Engineer: The target is the chemotaxis protein CheX from Alphaproteobacteria: MSELAAPAVVSLSPVLDLQAAEPLRAELMALRGRPLTLDASQVTRLGGLCLQVLMSARKMWAEDGHSLTVDQPSSGFSEQLAAFGEPELQFGA

The starting nanobody, numbered sequentially along its chain, is: EVQLVESGGGLVKPGGSLRLSCAASGFLIGFAVMAWFRQAPGKEREFVSKIDFDGSTKYADSVKGRFTISRDNAKNSLYLQMNSLRAEDTAVYYCARNGDLSYDGFNIWGQGTLVTVSS

Backbone model:
């Protein structure tokens, strides 16, 4: 049995564009090592590079044996994700 | 609020097919590990199938080749296509999401949908 760690909660910025990608990556990497919940309720734009950051994080958390979830997705988040198609086909298919 | 709601259960004859749906709200299923479990009367809940974030799937041996798990990230929904149904497939089927801890299996559950396979 692994040692339990408390989940971290991070609110995603409303605009996840190209300029947000590196700050987002840095913030996520600082939280690596424990379960993570991302609150997507404020997101109005989701760019492809930020999506790649999120999918890479999901893979890293899975490798660590920790969950990473995206909770309360805004309509903007969901619409942009759908516009990119099946994310697993883009990054790991 | 995180919710999972199953639908699509019913009565079907042996050899028939059903498609179960699970509507998720409050989180994105594309970032979660999602699963189907089932519980027959008088038995413990058992694993049926799961789909991971990268689309990889796993099936219990008893359903392999007959059941197909899938998801639609745009509709935030999980599906279980059940073909070649048998009497032993009779159970309440539950949609589940992985927990928030590294060790645990699944701790977010729907209310279940009943599938009855009977002549």
């Amino acid at each position: 049995m692994s040692e339990l760690a408390a989940p971290a909660v991070v609110s995603l910025s409303p605009v996840l564009d190209l300029q947000a990608a590196e700050p987002l990556r840095a913030e996520l990497m600082a939280l690596r090592g424990r379960p993570l919940t991302l609150d997507a309720s404020q997101v109005t734009r989701l760019g492809g590079l930020c999506l790649q950051v999120l999918m890479s994080a999901r893979k890293m958390w899975a490798e660590d044996g920790h969950s990473l979830t995206v909770d309360q997705p805004s309509s903007g988040f969901s619409e942009q994700l759908a516009a990119f198609g099946e994310p697993e086909l883009q990054f790991g298919a | 609020e995180v919710q999972l709601v199953e639908s699509g259960g019913g009565l079907v004859k042996p050899g028939g097919s059903l498609r179960l749906s699970c509507a998720a709200s409050g989180f994105l299923i594309g970032f979660a590990v999602m699963a189907w479990f089932r519980q027959a009367p008088g038995k413990e809940r058992e694993f049926v199938s799961k789909i991971d974030f990268d689309g990889s799937t796993k099936y219990a041996d008893s359903v392999k080749g007959r059941f197909t798990i899938s998801r639609d990230n745009a509709k935030n929904s999980l599906y279980l296509q059940m073909n070649s149904l048998r009497a032993e497939d009779t159970a309440v089927y539950y949609c589940a999401r992985n927990g928030d801890l590294s060790y645990d299996g699944f701790n977010i559950w729907g209310q279940g949908t009943l599938v009855t396979v009977s002549s």

Analyst: All structures and binding outcomes here are computational predictions, and none has been measured.

Engineer: The first design changes binder R to L at position 97 and Y to N at position 103, both in CDR3. R97 forms a salt bridge with target D71, and Y103 grazes target S2. Is affinity left intact?

Analyst: No, predicted affinity drops, and no reliable pose emerges. Losing the salt bridge is a plausible cause, but the two mutations cannot be separated here.

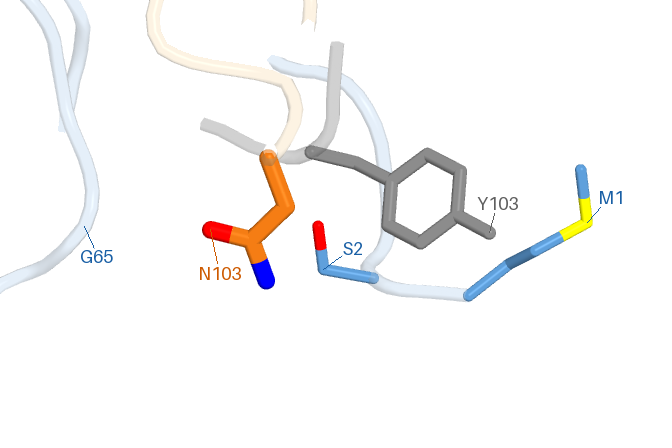
Y to N at position 103, overlaid on the earlier pose, with the old side chain gray, the new one orange and target M1, S2 and G65 blue. In every panel, a dashed line is a polar contact in that particular model; a bond that most other predictions lack is treated as absent in the text.

Engineer: Binder L101 in CDR3 brushes target G65 and S67. Does L to I at position 101 make a better binder?

Analyst: No, they are predicted to be on par. Isoleucine rests against target G65 and H66, apparently a similar hydrophobic group with little to add. The starting sequence remains the working design.

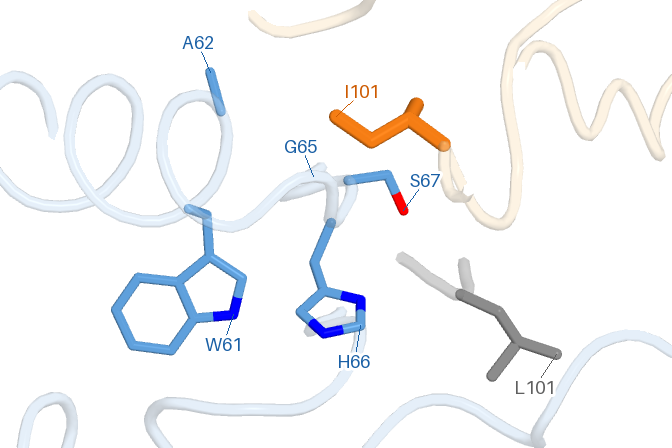
L to I at position 101, with target W61, A62, G65, H66 and S67.

Engineer: Binder F27 in CDR1 lies against target D71. With F to I at position 27, does the binder become less sticky?

Analyst: Yes, it is predicted to be less sticky, and its placement is uncertain. A branched side chain may be a poor substitute for the flat ring.

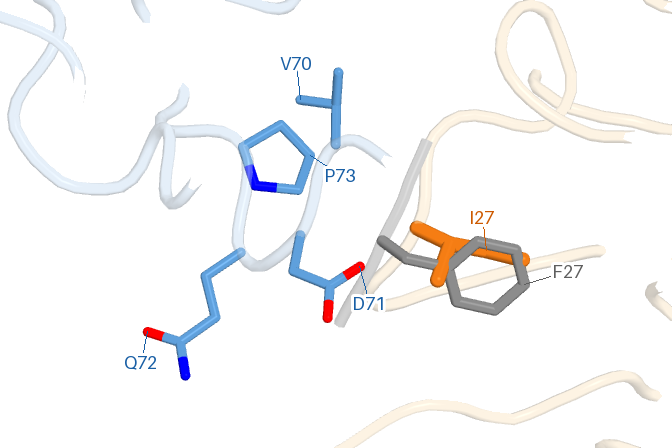
F to I at position 27, with target V70, D71, Q72 and P73.

Engineer: Binder S102 in CDR3 lightly touches target G65 and H66. Would S to G at position 102 mature affinity?

Analyst: No, computed affinity stays flat, so serine stays. Glycine makes no lasting contact, which suggests those light touches contribute little.

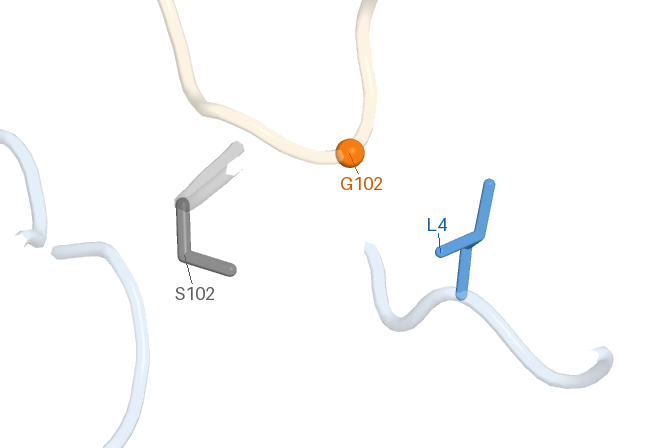
S to G at position 102, with target L4.

Engineer: How does F to L at position 27, replacing the binder's ring against target D71, affect binding strength?

Analyst: Predicted strength decreases, with no dependable pose. Leucine is hydrophobic too, so greasiness alone seems insufficient here.

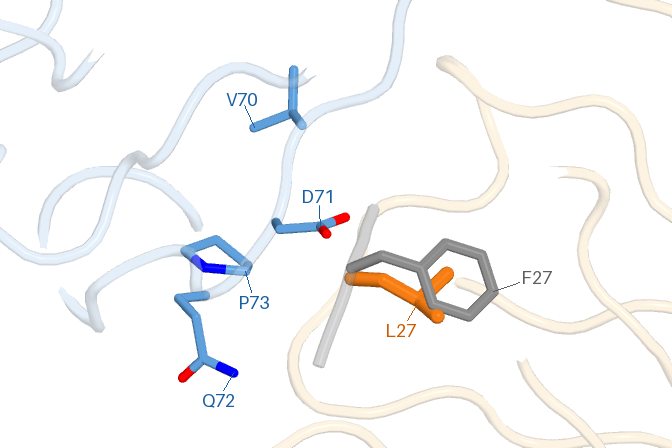
F to L at position 27, with target V70 through P73.

Engineer: Next come G to D at position 26 and A to M at position 32, in the binder's CDR1. G26 shares a backbone hydrogen bond with target Q72, while A32 has no stable contact. Does affinity hold?

Analyst: No, modelled affinity falls, and the binder cannot be placed with confidence. Glycine may allow a backbone shape that aspartate resists, or methionine may crowd the loop.

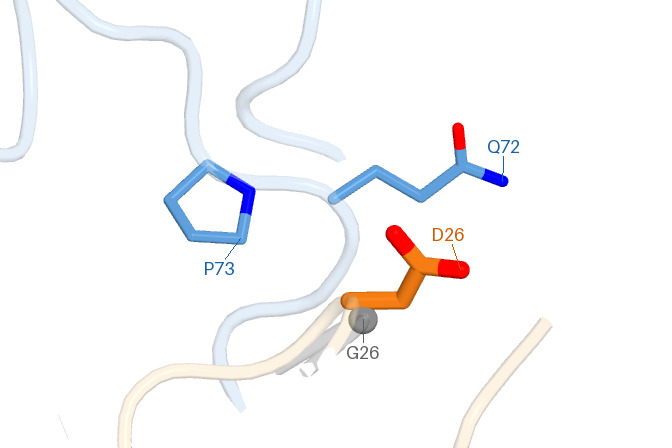
G to D at position 26, overlaid on the earlier pose, with target Q72 and P73.

Engineer: Does F to Y at position 27, adding a hydroxyl to the ring that meets target D71, give a better binder?

Analyst: No, it is predicted to be a poorer one, without a trustworthy pose. Since isoleucine, leucine and tyrosine all fall short, the position seems to prefer a plain aromatic ring, though its lone contact doesn't explain why.

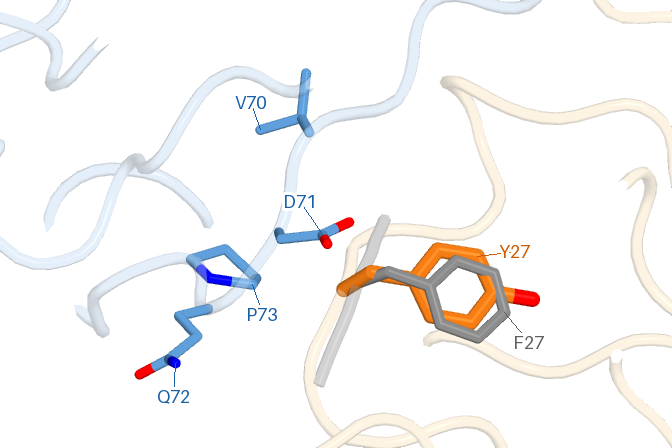
F to Y at position 27, overlaid on the earlier pose, with target V70 through P73.

Engineer: With S to K at position 102, where the binder's serine skims target G65 and H66, does the design become less sticky?

Analyst: No, it is predicted to be stickier and becomes the working design. K102 forms a backbone-to-backbone hydrogen bond with target G65, and binder L101 settles against target A62 and S67. Lysine may therefore help by repositioning the loop, since no salt bridge appears.

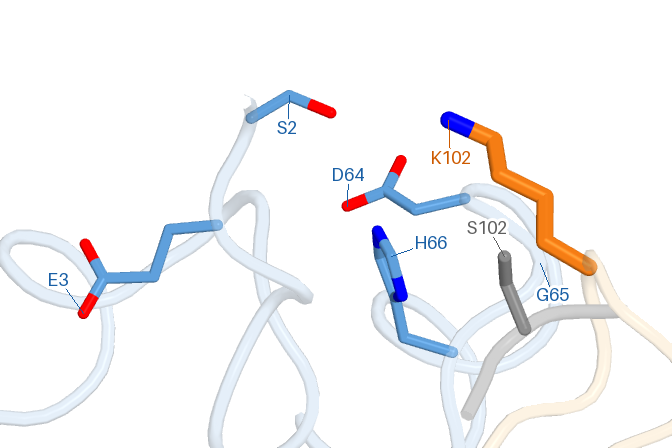
S to K at position 102, with target S2, E3, D64, G65 and H66.

Engineer: Binder F106 in CDR3 has no consistent target contact. Would F to Y at position 106 count as affinity-maturing?

Analyst: No, predicted affinity is about level, and the mutation is not kept. Tyrosine doesn't engage the target either, so its hydroxyl probably has nothing to offer the interface.

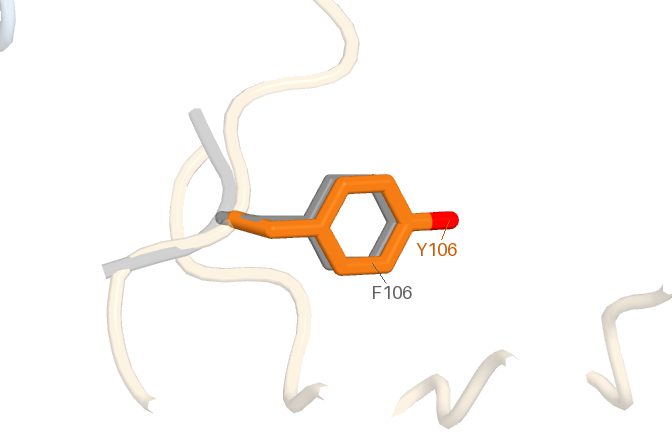
F to Y at position 106, with no target residue near enough to draw.

Engineer: Consider binder V to D at position 33 in CDR1, with N to D at position 98 in CDR3. V33 lacks a regular contact, and N98 grazes target S67. What happens to binding strength?

Analyst: Predicted strength increases greatly, and both mutations join the working design. D33 forms a salt bridge with target R58, on a helix, while D98 holds no lasting contact. The backbone hydrogen bond to R58 passes from binder G30 to F31. Binder F53 also reaches target F91, and binder D100 hydrogen-bonds to target H66. Pairing the arginine with a negative charge is a likely reason, but this design doesn't isolate it.

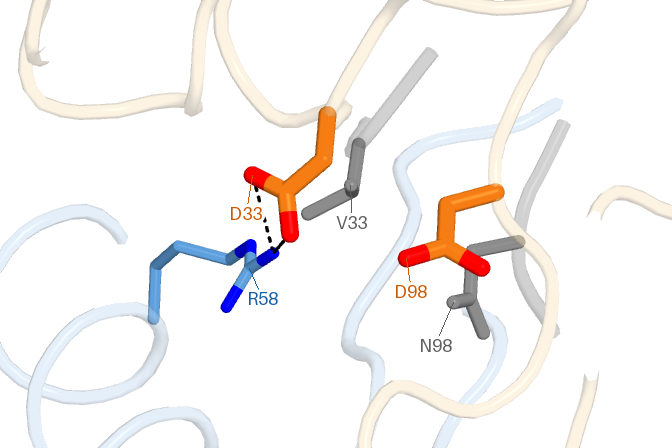
V to D at position 33 and N to D at position 98, with target R58.

Engineer: Binder D100 in CDR3 sits against target P35 besides bonding to target H66. Does D to F at position 100 preserve affinity?

Analyst: No, computed affinity drops sharply. The ring contacts target P7 and P35, but the hydrogen bond is gone, and binder F53 loses target F91. Extra nonpolar contact apparently cannot replace that polar link.

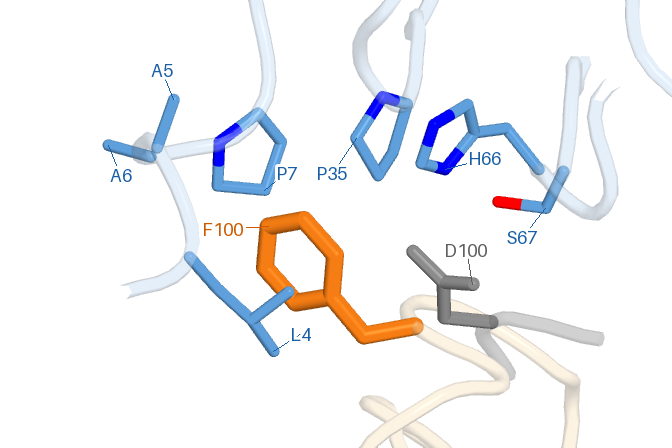
D to F at position 100, with target residues including P7, P35 and H66.

Engineer: Now take binder F to R at position 27 and F to V at position 53. F27 meets target D71, and F53 in CDR2 covers target R58, K59, A62 and F91. Is this a better binder than the working design?

Analyst: No, it is predicted to be far poorer, with no convincing pose. Arginine might seem a natural partner for aspartate, but position 27 has already proved sensitive, and valine is probably too small to cover the same surface as F53. Either could be responsible.

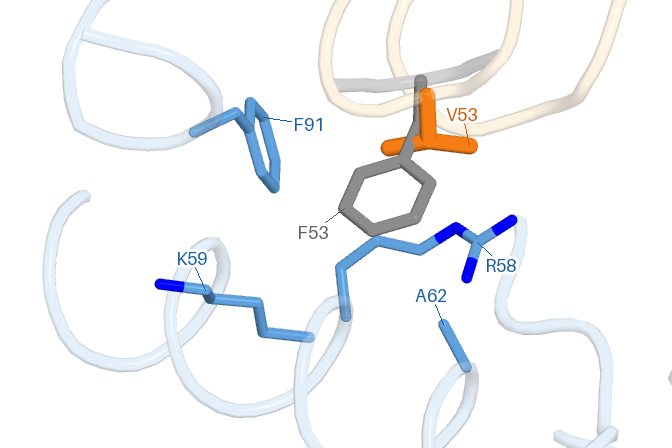
F to V at position 53, overlaid on the earlier pose, with target R58, K59, A62 and F91.

Engineer: In the binder's CDR3, L101 leans on target A62, and G105 has no persistent contact. With L to P at position 101 and G to S at position 105, is the design less sticky?

Analyst: No, it is modelled as stickier, and both mutations carry forward. P101 only brushes target G65, and S105 has no stable partner, so contacts don't explain the gain. Either mutation might steady the loop by limiting backbone flexibility.

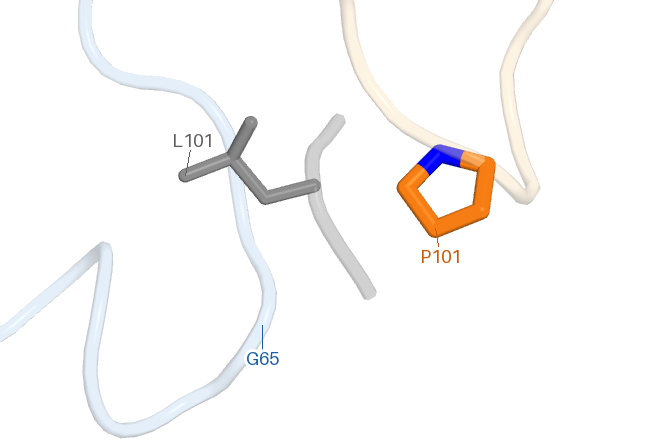
L to P at position 101, with target G65.

Engineer: Would F to E at position 53, replacing the binder's ring over target R58, K59, A62 and F91, mature affinity?

Analyst: No, it severely erodes predicted affinity. Glutamate lies against target R58 and forms a salt bridge with it, but gives up the other three contacts. Binder F31 loses target M55, although binder K102 gains target H66. Broad packing seems worth more here than another charge pair.

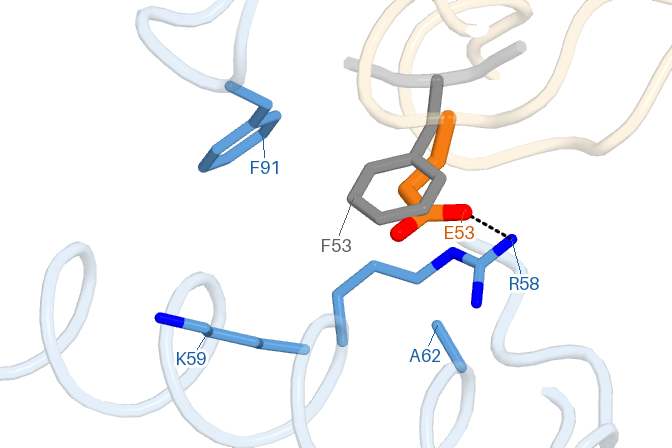
F to E at position 53, with target R58, K59, A62 and F91.

Engineer: Binder F31 in CDR1 nestles among target L54, M55, R58, V70, L89 and F91, and its backbone hydrogen-bonds to R58. What does F to M at position 31 do to binding strength?

Analyst: Predicted strength decreases steeply. Methionine keeps the hydrogen bond and touches target R58, V70 and F91, but loses L54, M55 and L89. The slimmer chain probably underfills this largely hydrophobic pocket.

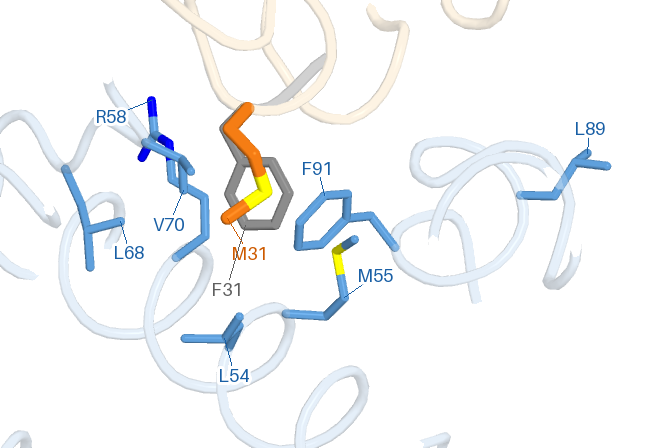
F to M at position 31, with target L54, M55, R58, L68, V70, L89 and F91.

Engineer: Binder D33 pairs with target R58, and binder Y103 grazes target L4. Do D to V at position 33 and Y to N at position 103 leave affinity intact?

Analyst: No, predicted affinity drops heavily. V33 scarcely reaches target R58, which pairs with binder D52 instead, while N103 still grazes target L4. The contacts suggest that D52 cannot stand in for D33, though the mutation at position 103 may also contribute.

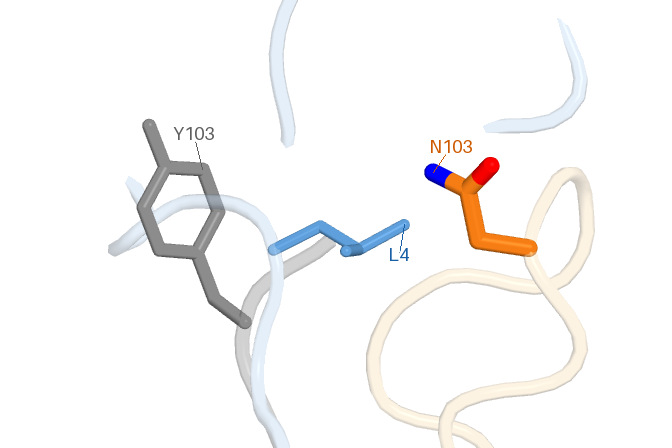
Y to N at position 103, with target L4.

Engineer: Which design comes out best overall?

Analyst: It carries V to D at position 33, N to D at position 98, L to P at position 101, S to K at position 102 and G to S at position 105. It is predicted to bind far better than the start, with a confidently modelled interface.

Its sequence is: EVQLVESGGGLVKPGGSLRLSCAASGFLIGFADMAWFRQAPGKEREFVSKIDFDGSTKYADSVKGRFTISRDNAKNSLYLQMNSLRAEDTAVYYCARDGDPKYDSFNIWGQGTLVTVSS

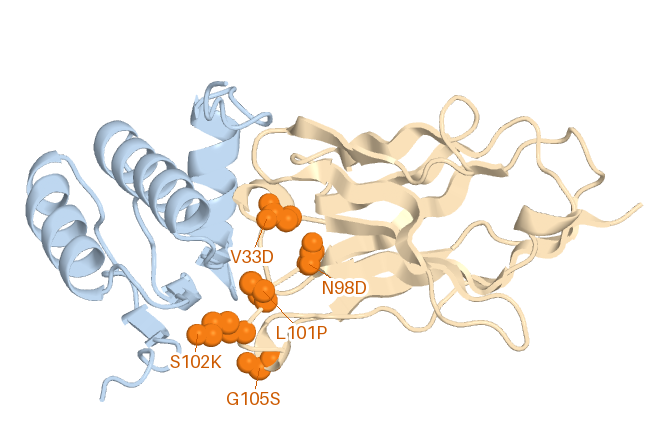
The final complex, with the target pale blue, the binder pale orange and side chains that differ from the start as orange spheres.

Engineer: What does this target want from a binder?

Analyst: The predictions favor phenylalanine at three binder positions: 31 in the hydrophobic pocket, 53 across the helix bearing target R58, and 27 against target D71. They also favor aspartate at binder position 33 to pair with target R58, and at 100 to hydrogen-bond with target H66.

Around these, binder G26 and L28 make backbone hydrogen bonds with target Q72 and V70, and L28 packs against target V70, P73 and F77. Binder R97 pairs with target D71, and binder framework residue N73 bonds to the backbone of target P87, though none of these four is tested alone. In CDR3, the predictions favor K102, and P101 together with S105, possibly for loop shape.

They argue against swapping the three rings for smaller or more polar groups, even to gain a salt bridge, and against replacing the binder's charged anchors with hydrophobic side chains.